# Reshaping a minibinder against a Bacillota zinc-finger protein

The target, a transcription factor zinc-finger domain-containing protein from Bacillota (possibly just one domain): MEFEKGSTRIYRCPICQVDTPHSIRGQRGETYAVLCTNCEGGALVNEDDLRLYQLRWEEELREILDSLERETTEGGYEDI

The starting binder, 71 residues long: RIKRIYRKLKAFLMMLKNELEQQEQSEEVEQLKELVEALLEIIDVVEETGNEAARKILVEYVKKLYKMYTQ

This is the structural model for those sequences.
Amino acid sequence: MEFEKGSTRIYRCPICQVDTPHSIRGQRGETYAVLCTNCEGGALVNEDDLRLYQLRWEEELREILDSLERETTEGGYEDI
Amino acid sequence: RIKRIYRKLKAFLMMLKNELEQQEQSEEVEQLKELVEALLEIIDVVEETGNEAARKILVEYVKKLYKMYTQ
């Protein structure tokens, strides 16, 4: 419903111990079945957790990209 | 720490690749998929060597892709 089958969302894979794309395989109520596309490990994830993790991931990614650009373009050699 | 940054960028690129594979295929989509695959290779080079020129290229193009993704 919120997450369409076959779509992909970033989530933490406990087997890989890193964030990986997870394929949405199905849902039962508020719980989604996802499959890590890196190791094929499955998980059941609450809808709110899946949504919040994706939002936080996007924010962290934006902060990372801003930080890297600042290092290369604004001459912030003192901040490593 | 820095490797964690590149792993997050790699995850984003992998997610974008998966999204592009689900779209209607066109020349534009195929060109984007090729760019994403090239950036995934560049990440490996940057992780192994720390090459500053490669890192600048990676950051520049990932930011462009991120803008397109969130637009």

The site had two parts: an acidic helix with a hydrophobic stripe of Trp57, Leu61, Ile64, Leu65 and Leu68, and neighbouring strands carrying Thr8, Arg9, Ile10, Asp19 and Pro21. Binder helix 1 reached both, while helix 3 lay against the target helix.

All structures, gains, losses and ties here were computational estimates, not measurements. Each round made its swaps in the best design so far, called the reference.

## Round 1: Lys8Arg

Binder Lys8, in helix 1, formed salt bridges with target Asp19 and Glu60 and lay against Ile64. In the prediction, Lys8Arg likely disfavored complex formation. No reliable pose emerged. The charge was unchanged, so the broader guanidinium group may have fitted poorly.

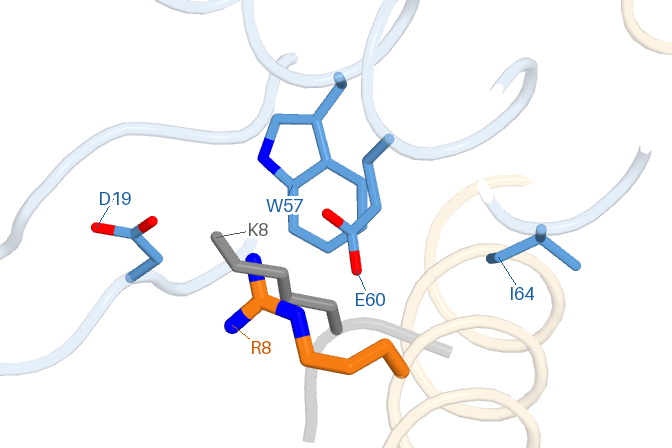
Lys8Arg near target Asp19, Trp57, Glu60 and Ile64, with the old side chain gray, the new one orange and target residues blue. In every panel, a dashed line is a polar contact in that particular model; the description keeps to bonds found in a majority of the models.

## Round 2: Leu9Met

Binder Leu9, in helix 1, only grazed target Leu61, Leu65 and Leu68. If tested, Leu9Met was expected to come out behind the reference. The complex could not be placed with confidence. Perhaps leucine's compact branch supported the binder's own packing better than flexible methionine.

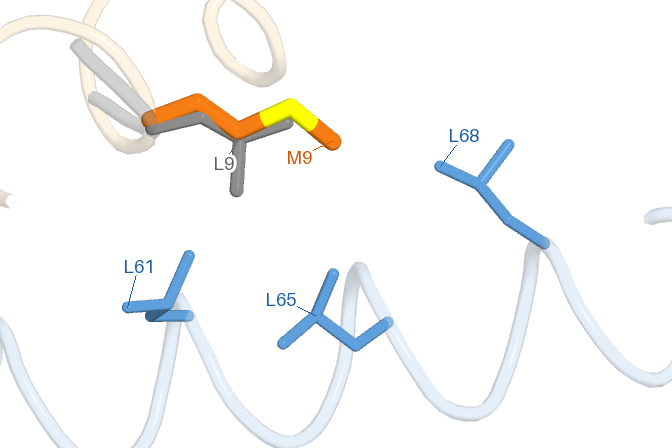
Leu9Met beside target Leu61, Leu65 and Leu68.

## Round 3: Met15Phe and Glu19Asn

Further along helix 1, Met15 rested on target Ile10 and Pro21, and Glu19 paired with target Arg9. Carrying Met15Phe and Glu19Asn, the binder was predicted to bind worse than the reference. Its pose was uncertain, and either the rigid ring or the missing salt bridge could have been responsible.

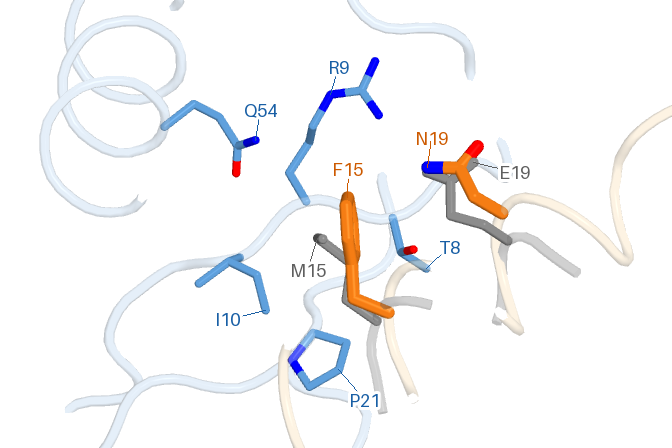
Met15Phe and Glu19Asn with target Thr8, Arg9, Ile10, Pro21 and Gln54.

## Round 4: Arg1Ser, Glu19Asn and Tyr66Glu

Binder Arg1, at the N-terminus, had no lasting target contact, and Glu19 paired with target Arg9. Tyr66, in helix 3, covered target Leu61, Arg62 and Leu65 and hydrogen-bonded to the Glu58 backbone. Together, the swaps likely favored the modelled complex, and this became the reference.

Ser1 stayed free, while Asn19 lay against target Thr8 and hydrogen-bonded to its backbone. Glu66 gave up target Glu58 and Leu65, kept Leu61 and Arg62, and formed a salt bridge with the latter. Either new polar contact could have helped. With Asn19 accepted here, Phe15 became the likelier culprit in round 3.

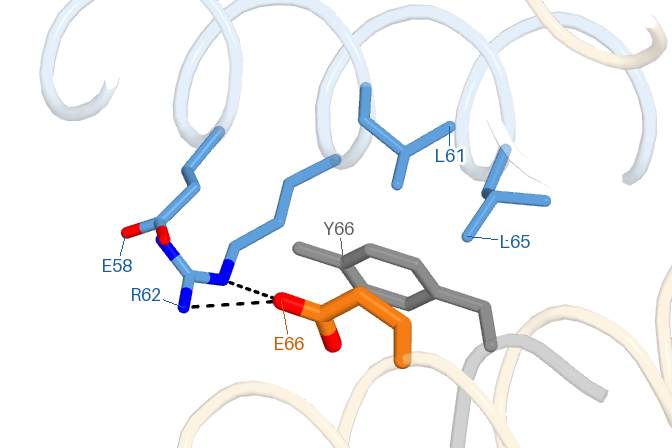
Tyr66Glu against target Glu58, Leu61, Arg62 and Leu65.

## Round 5: Asn19His

Binder Asn19 sat on target Thr8, hydrogen-bonded to the strand's backbone. Put to the test, Asn19His was predicted to fall far behind the reference. No convincing pose remained. The larger imidazole probably could not reproduce the short amide's bonding geometry.

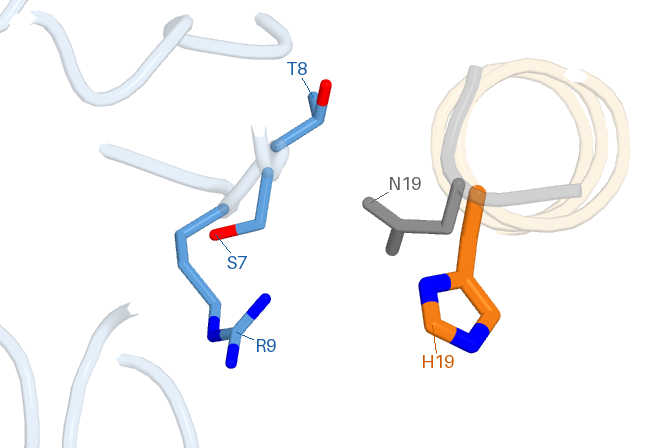
Asn19His beside target Ser7, Thr8 and Arg9.

## Round 6: Ile5Phe and Met15Tyr

In helix 1, Ile5 touched target Ile64 and Leu68, while Met15 now spanned target Thr8, Arg9, Ile10 and Pro21. With Ile5Phe and Met15Tyr, the binder was computed to bind far worse than the reference, and could not be reliably placed. A ring at position 15 had again accompanied a loss, suggesting that the strands needed a pliable chain, though Phe5 may also have crowded the helix.

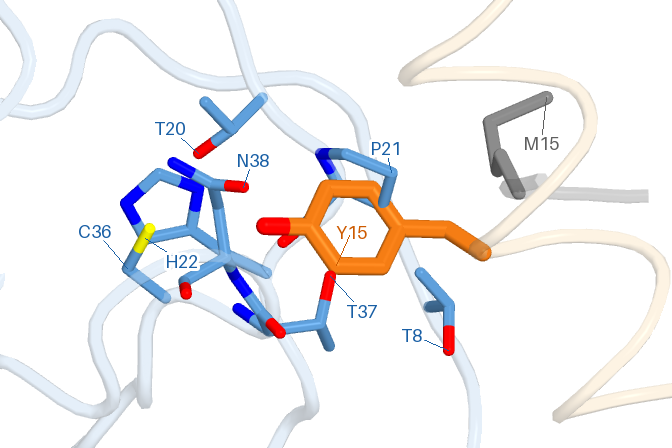
Met15Tyr, laid onto the earlier design's pose, among target Thr8, Thr20, Pro21, His22, Cys36, Thr37 and Asn38.

## Round 7: Ile2Thr, Asn19Gln and Glu66Gln

Binder Ile2, early in helix 1, made no persistent target contact. Asn19 held the backbone of target Thr8, and Glu66 touched target Leu61 and paired with Arg62. These swaps likely disfavored the predicted complex, and strongly so. The pose became unreliable. Gln19 may have been too long for the backbone bond, and neutral Gln66 could not form a salt bridge, but the effects were inseparable.

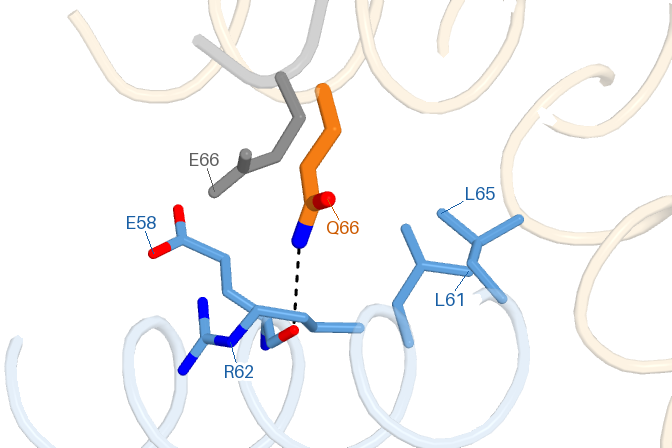
Glu66Gln near target Glu58, Leu61, Arg62 and Leu65.

## Round 8: Ile5Leu and Glu52Asp

Binder Ile5 lay on target Ile64 and Leu68, and Glu52, in helix 3, just brushed target Thr72. In a test, Ile5Leu with Glu52Asp was expected to trail the reference.

Leu5 kept only target Ile64, and Asp52 had no stable contact. Binder Ile2 picked up target Glu71, while binder Glu66 lost target Leu61. Thinner coverage of the hydrophobic stripe was a plausible cause, though neither swap was tried alone.

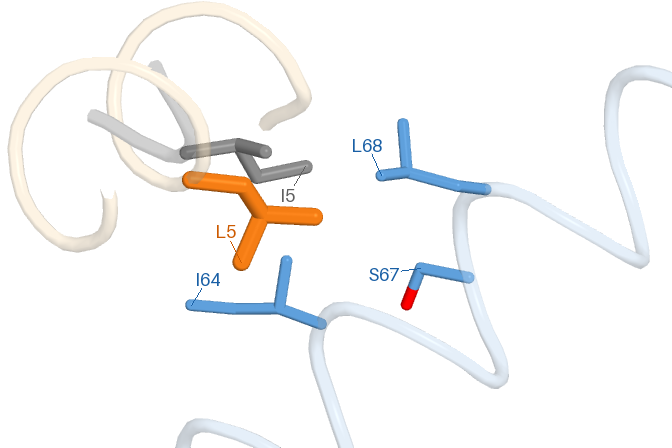
Ile5Leu beside target Ile64, Ser67 and Leu68.

## Round 9: Asn18Met

Binder Asn18, in helix 1, leaned on target Thr8. Carrying Asn18Met, the binder was predicted to bind better than the reference, and replaced it. Met18 kept target Thr8 and reached Pro21 and Thr37. The longer, nonpolar chain probably buried the proline ring and threonine methyl groups more effectively than a short amide.

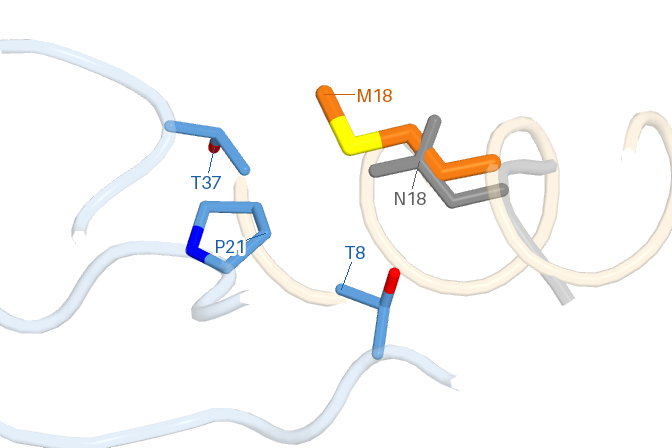
Asn18Met against target Thr8, Pro21 and Thr37.

## Round 10: Leu9Gln

Binder Leu9 now sat against target Leu65. By the calculation, Leu9Gln likely disfavored complex formation by a wide margin. No dependable pose was found. An amide beside the hydrophobic stripe would be costly to bury, and since methionine had also lost ground, both shape and nonpolar character seemed to matter.

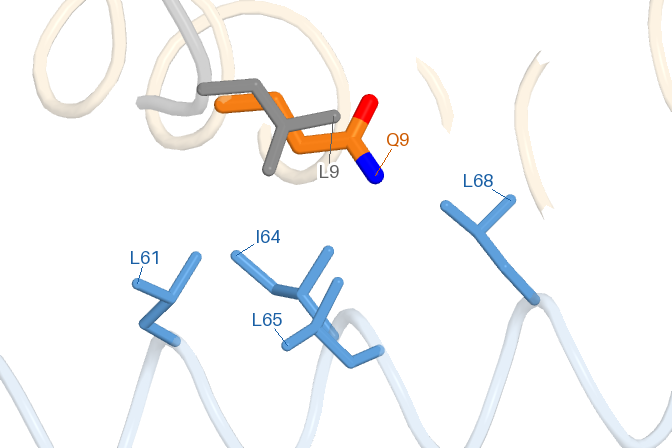
Leu9Gln facing target Leu61, Ile64, Leu65 and Leu68.

## Round 11: Tyr69Leu

Binder Tyr69, late in helix 3, scarcely reached target Thr8 and Arg9. If tested, Tyr69Leu was predicted to finish far behind the reference.

Leu69 found no steady partner, and other helix 3 contacts disappeared: Val59 with target Glu69, Lys63 with target Asp66, and Glu66's packing on target Arg62. The ring may have helped seat the whole helix.

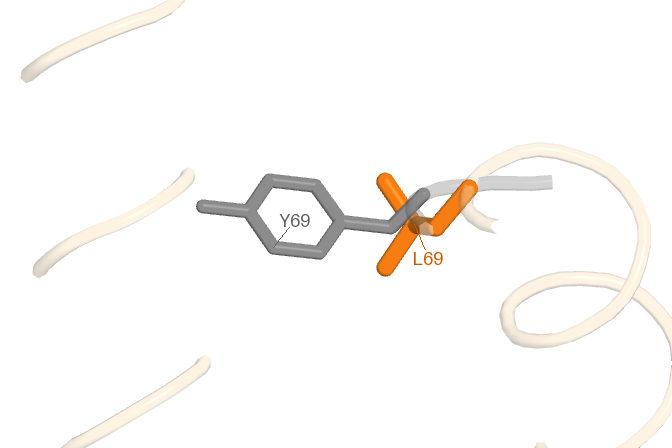
Tyr69Leu, with the old binder laid onto the new pose and no target residue close enough to draw.

## Round 12: Tyr6Arg

Binder Tyr6, in helix 1, had no consistent contact with the target. With Tyr6Arg, the binder was expected to bind worse than the reference. Arg6 made no lasting contact either, so the contacts left this loss unexplained.

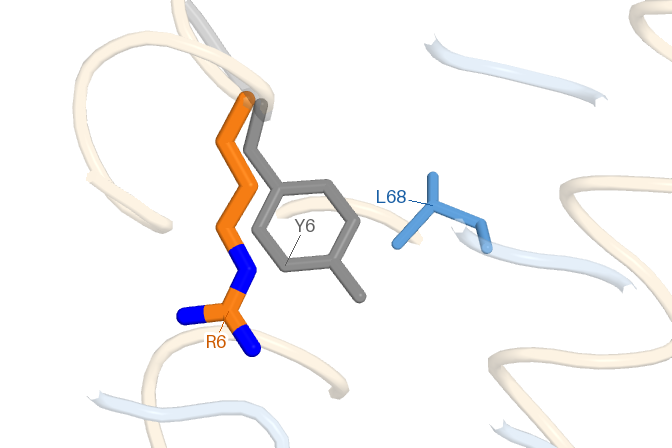
Tyr6Arg near target Leu68.

## Round 13: Lys8Met

Binder Lys8 still paired with target Asp19 and Glu60 and touched Ile64. Lys8Met likely favored complex formation in the model, and was carried forward.

Met8 gave up the salt bridges but nestled against target Trp57, Glu60, Leu61 and Ile64, while binder Arg4 took over the pairing with Glu60. Given arginine's result in round 1, this spot apparently preferred a slender hydrophobic chain to a positive charge.

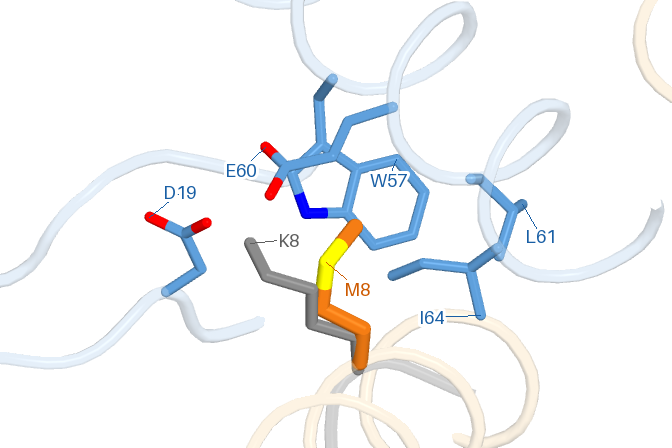
Lys8Met among target Asp19, Trp57, Glu60, Leu61 and Ile64.

## Round 14: Gln22Arg and Glu66Leu

Binder Gln22, late in helix 1, touched target Gly6, while Glu66 lay against target Arg62 in a salt bridge. Tested together, Gln22Arg and Glu66Leu were expected to come out ahead, and this design became the reference.

Arg22 paired with target Glu4, hydrogen-bonded to the Lys5 and Gly6 backbone, and lay along Gly6 and Ser7. Leu66 covered target Leu61 and Arg62, so a salt bridge there was evidently dispensable. Binder Ile5 lost target Leu68, and Arg55 lost its pairing with target Glu71. Arginine's reach and leucine's nonpolar packing could each have outweighed those losses.

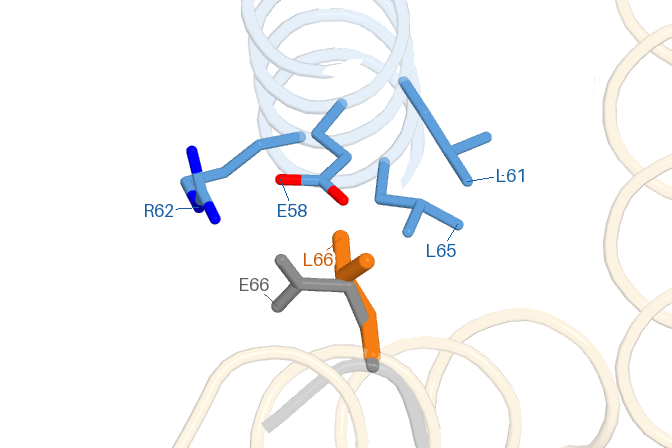
Glu66Leu against target Glu58, Leu61, Arg62 and Leu65.

## Round 15: Phe12Leu

Binder Phe12, midway along helix 1, rested on target Trp57 and Leu61. Carrying Phe12Leu, the binder was predicted to bind far worse than the reference.

Leu12 touched the same residues, and binder Asn19 even gained a hydrogen bond to target Thr8, so the contacts alone did not explain the drop. The broad aromatic ring presumably filled the space beside the tryptophan better.

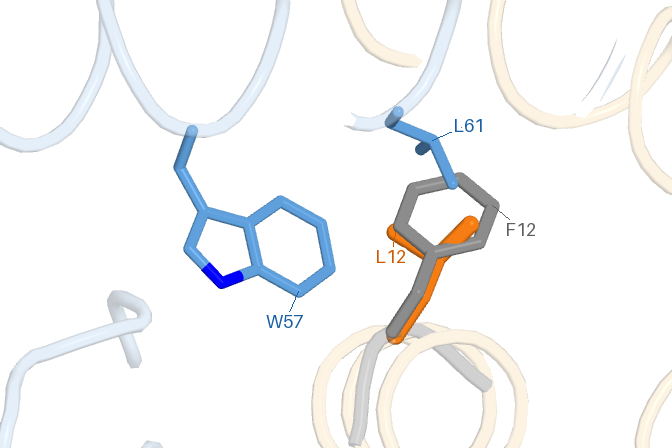
Phe12Leu against target Trp57 and Leu61.

## Round 16: Lys63Arg

Binder Lys63, in helix 3, lay on target Leu65 and Glu69 and formed salt bridges with Asp66 and Glu69. Lys63Arg likely left predicted complex formation about unchanged, and the reference stood.

Arg63 kept the salt bridges and Leu65 but stopped packing on Glu69. Binder Ile5 and Arg55 regained target Leu68 and Glu71 respectively, while Met8 lost target Leu61 and Val59 lost target Glu69. Either cation seemed to suit this acidic patch.

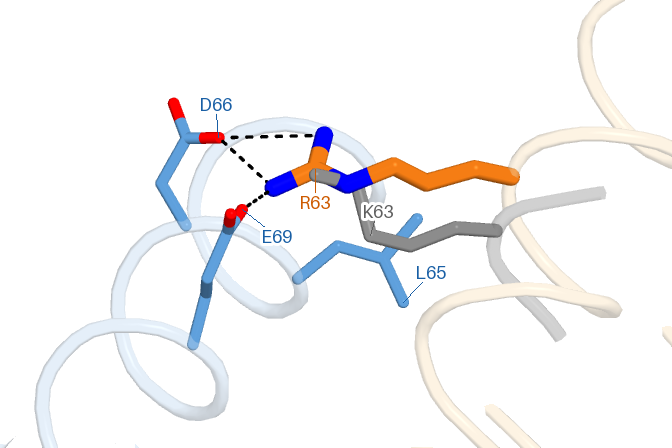
Lys63Arg with target Leu65, Asp66 and Glu69.

## Round 17: Lys56Tyr

Binder Lys56, in helix 3, only skimmed target Thr72. If tested, Lys56Tyr was expected to come out roughly level with the reference, so it was not kept. Tyr56 made the same glancing contact, probably too peripheral to matter.

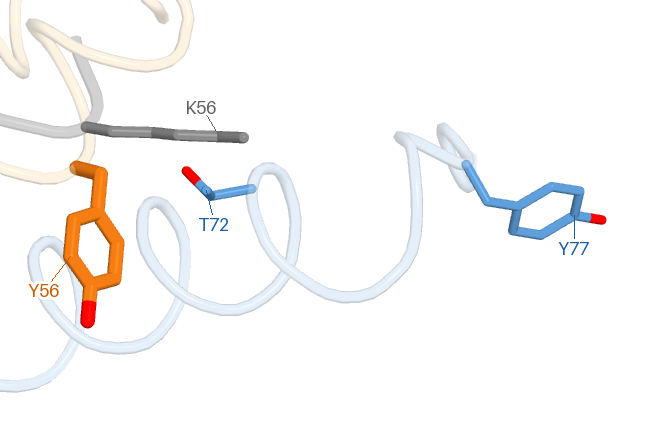
Lys56Tyr near target Thr72 and Tyr77.

## Round 18: Ile2Arg and Tyr69His

Binder Ile2 still lacked a steady partner, and Tyr69 lightly touched target Arg9 and Glu58. With Ile2Arg and Tyr69His, the binder was computed to bind better than the reference, and both swaps were kept.

Arg2 formed a salt bridge with target Glu71 and His69 hydrogen-bonded to target Glu58, though binder Lys63 stopped packing on target Glu69. Both new residues suited the acidic rim, and histidine, unlike leucine, preserved a ring. Either could have driven the gain.

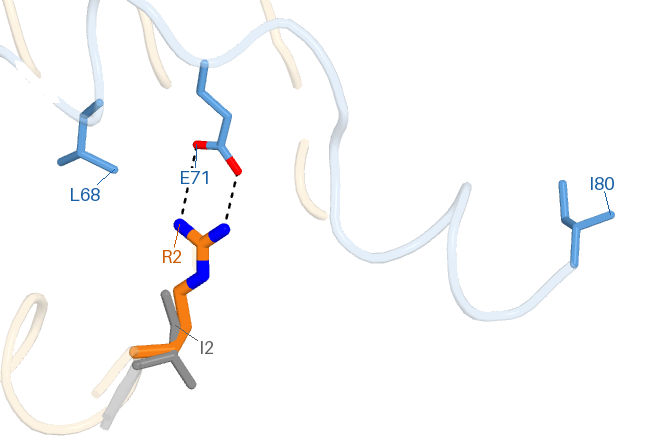
Ile2Arg near target Leu68, Glu71 and Ile80.

## What this target wants

The best design came from round 18, with a confidently modelled interface and far better predicted binding than the start: SRKRIYRMLKAFLMMLKMNLERQEQSEEVEQLKELVEALLEIIDVVEETGNEAARKILVEYVKKLLKMHTQ

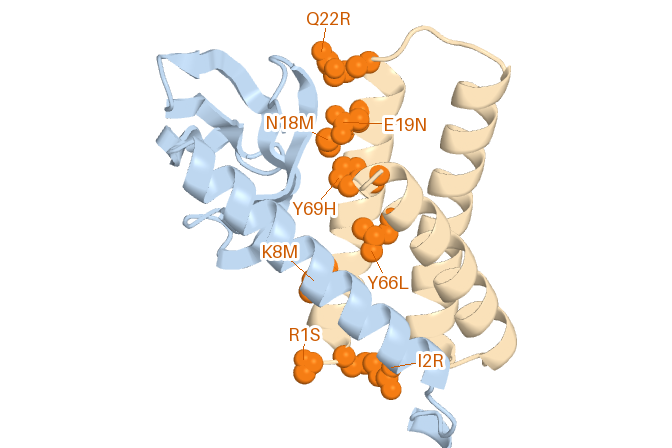
The final complex, with the target pale blue, the binder pale orange and side chains that differ from the start as orange spheres.

On the target helix, the predictions favored close hydrophobic coverage by binder Ile5, Met8 and aromatic Phe12, with Val59, Val62 and Leu66 from helix 3 and branched Leu9 alongside. On the strands, they favored flexible methionines at binder positions 15 and 18 over target Pro21, and a short asparagine at 19 for the backbone of target Thr8.

Around the rim, the favored design met acids with cations or hydrogen-bond donors: binder Arg2 and Arg55 for target Glu71, Arg4 for Glu60, Arg22 for Glu4, Lys63 (or arginine) for Asp66 and Glu69, and His69 for Glu58. Several of these arrived in pairs or were never varied, so their individual worth remained uncertain.

The predictions argued against arginine at binder positions 6 and 8, methionine or glutamine at 9, histidine at 19, and trading the ring at 12 or 69 for leucine. Less firmly, since they came with other swaps, aromatics at 15, phenylalanine or leucine at 5, and glutamine at 19 were also disfavored.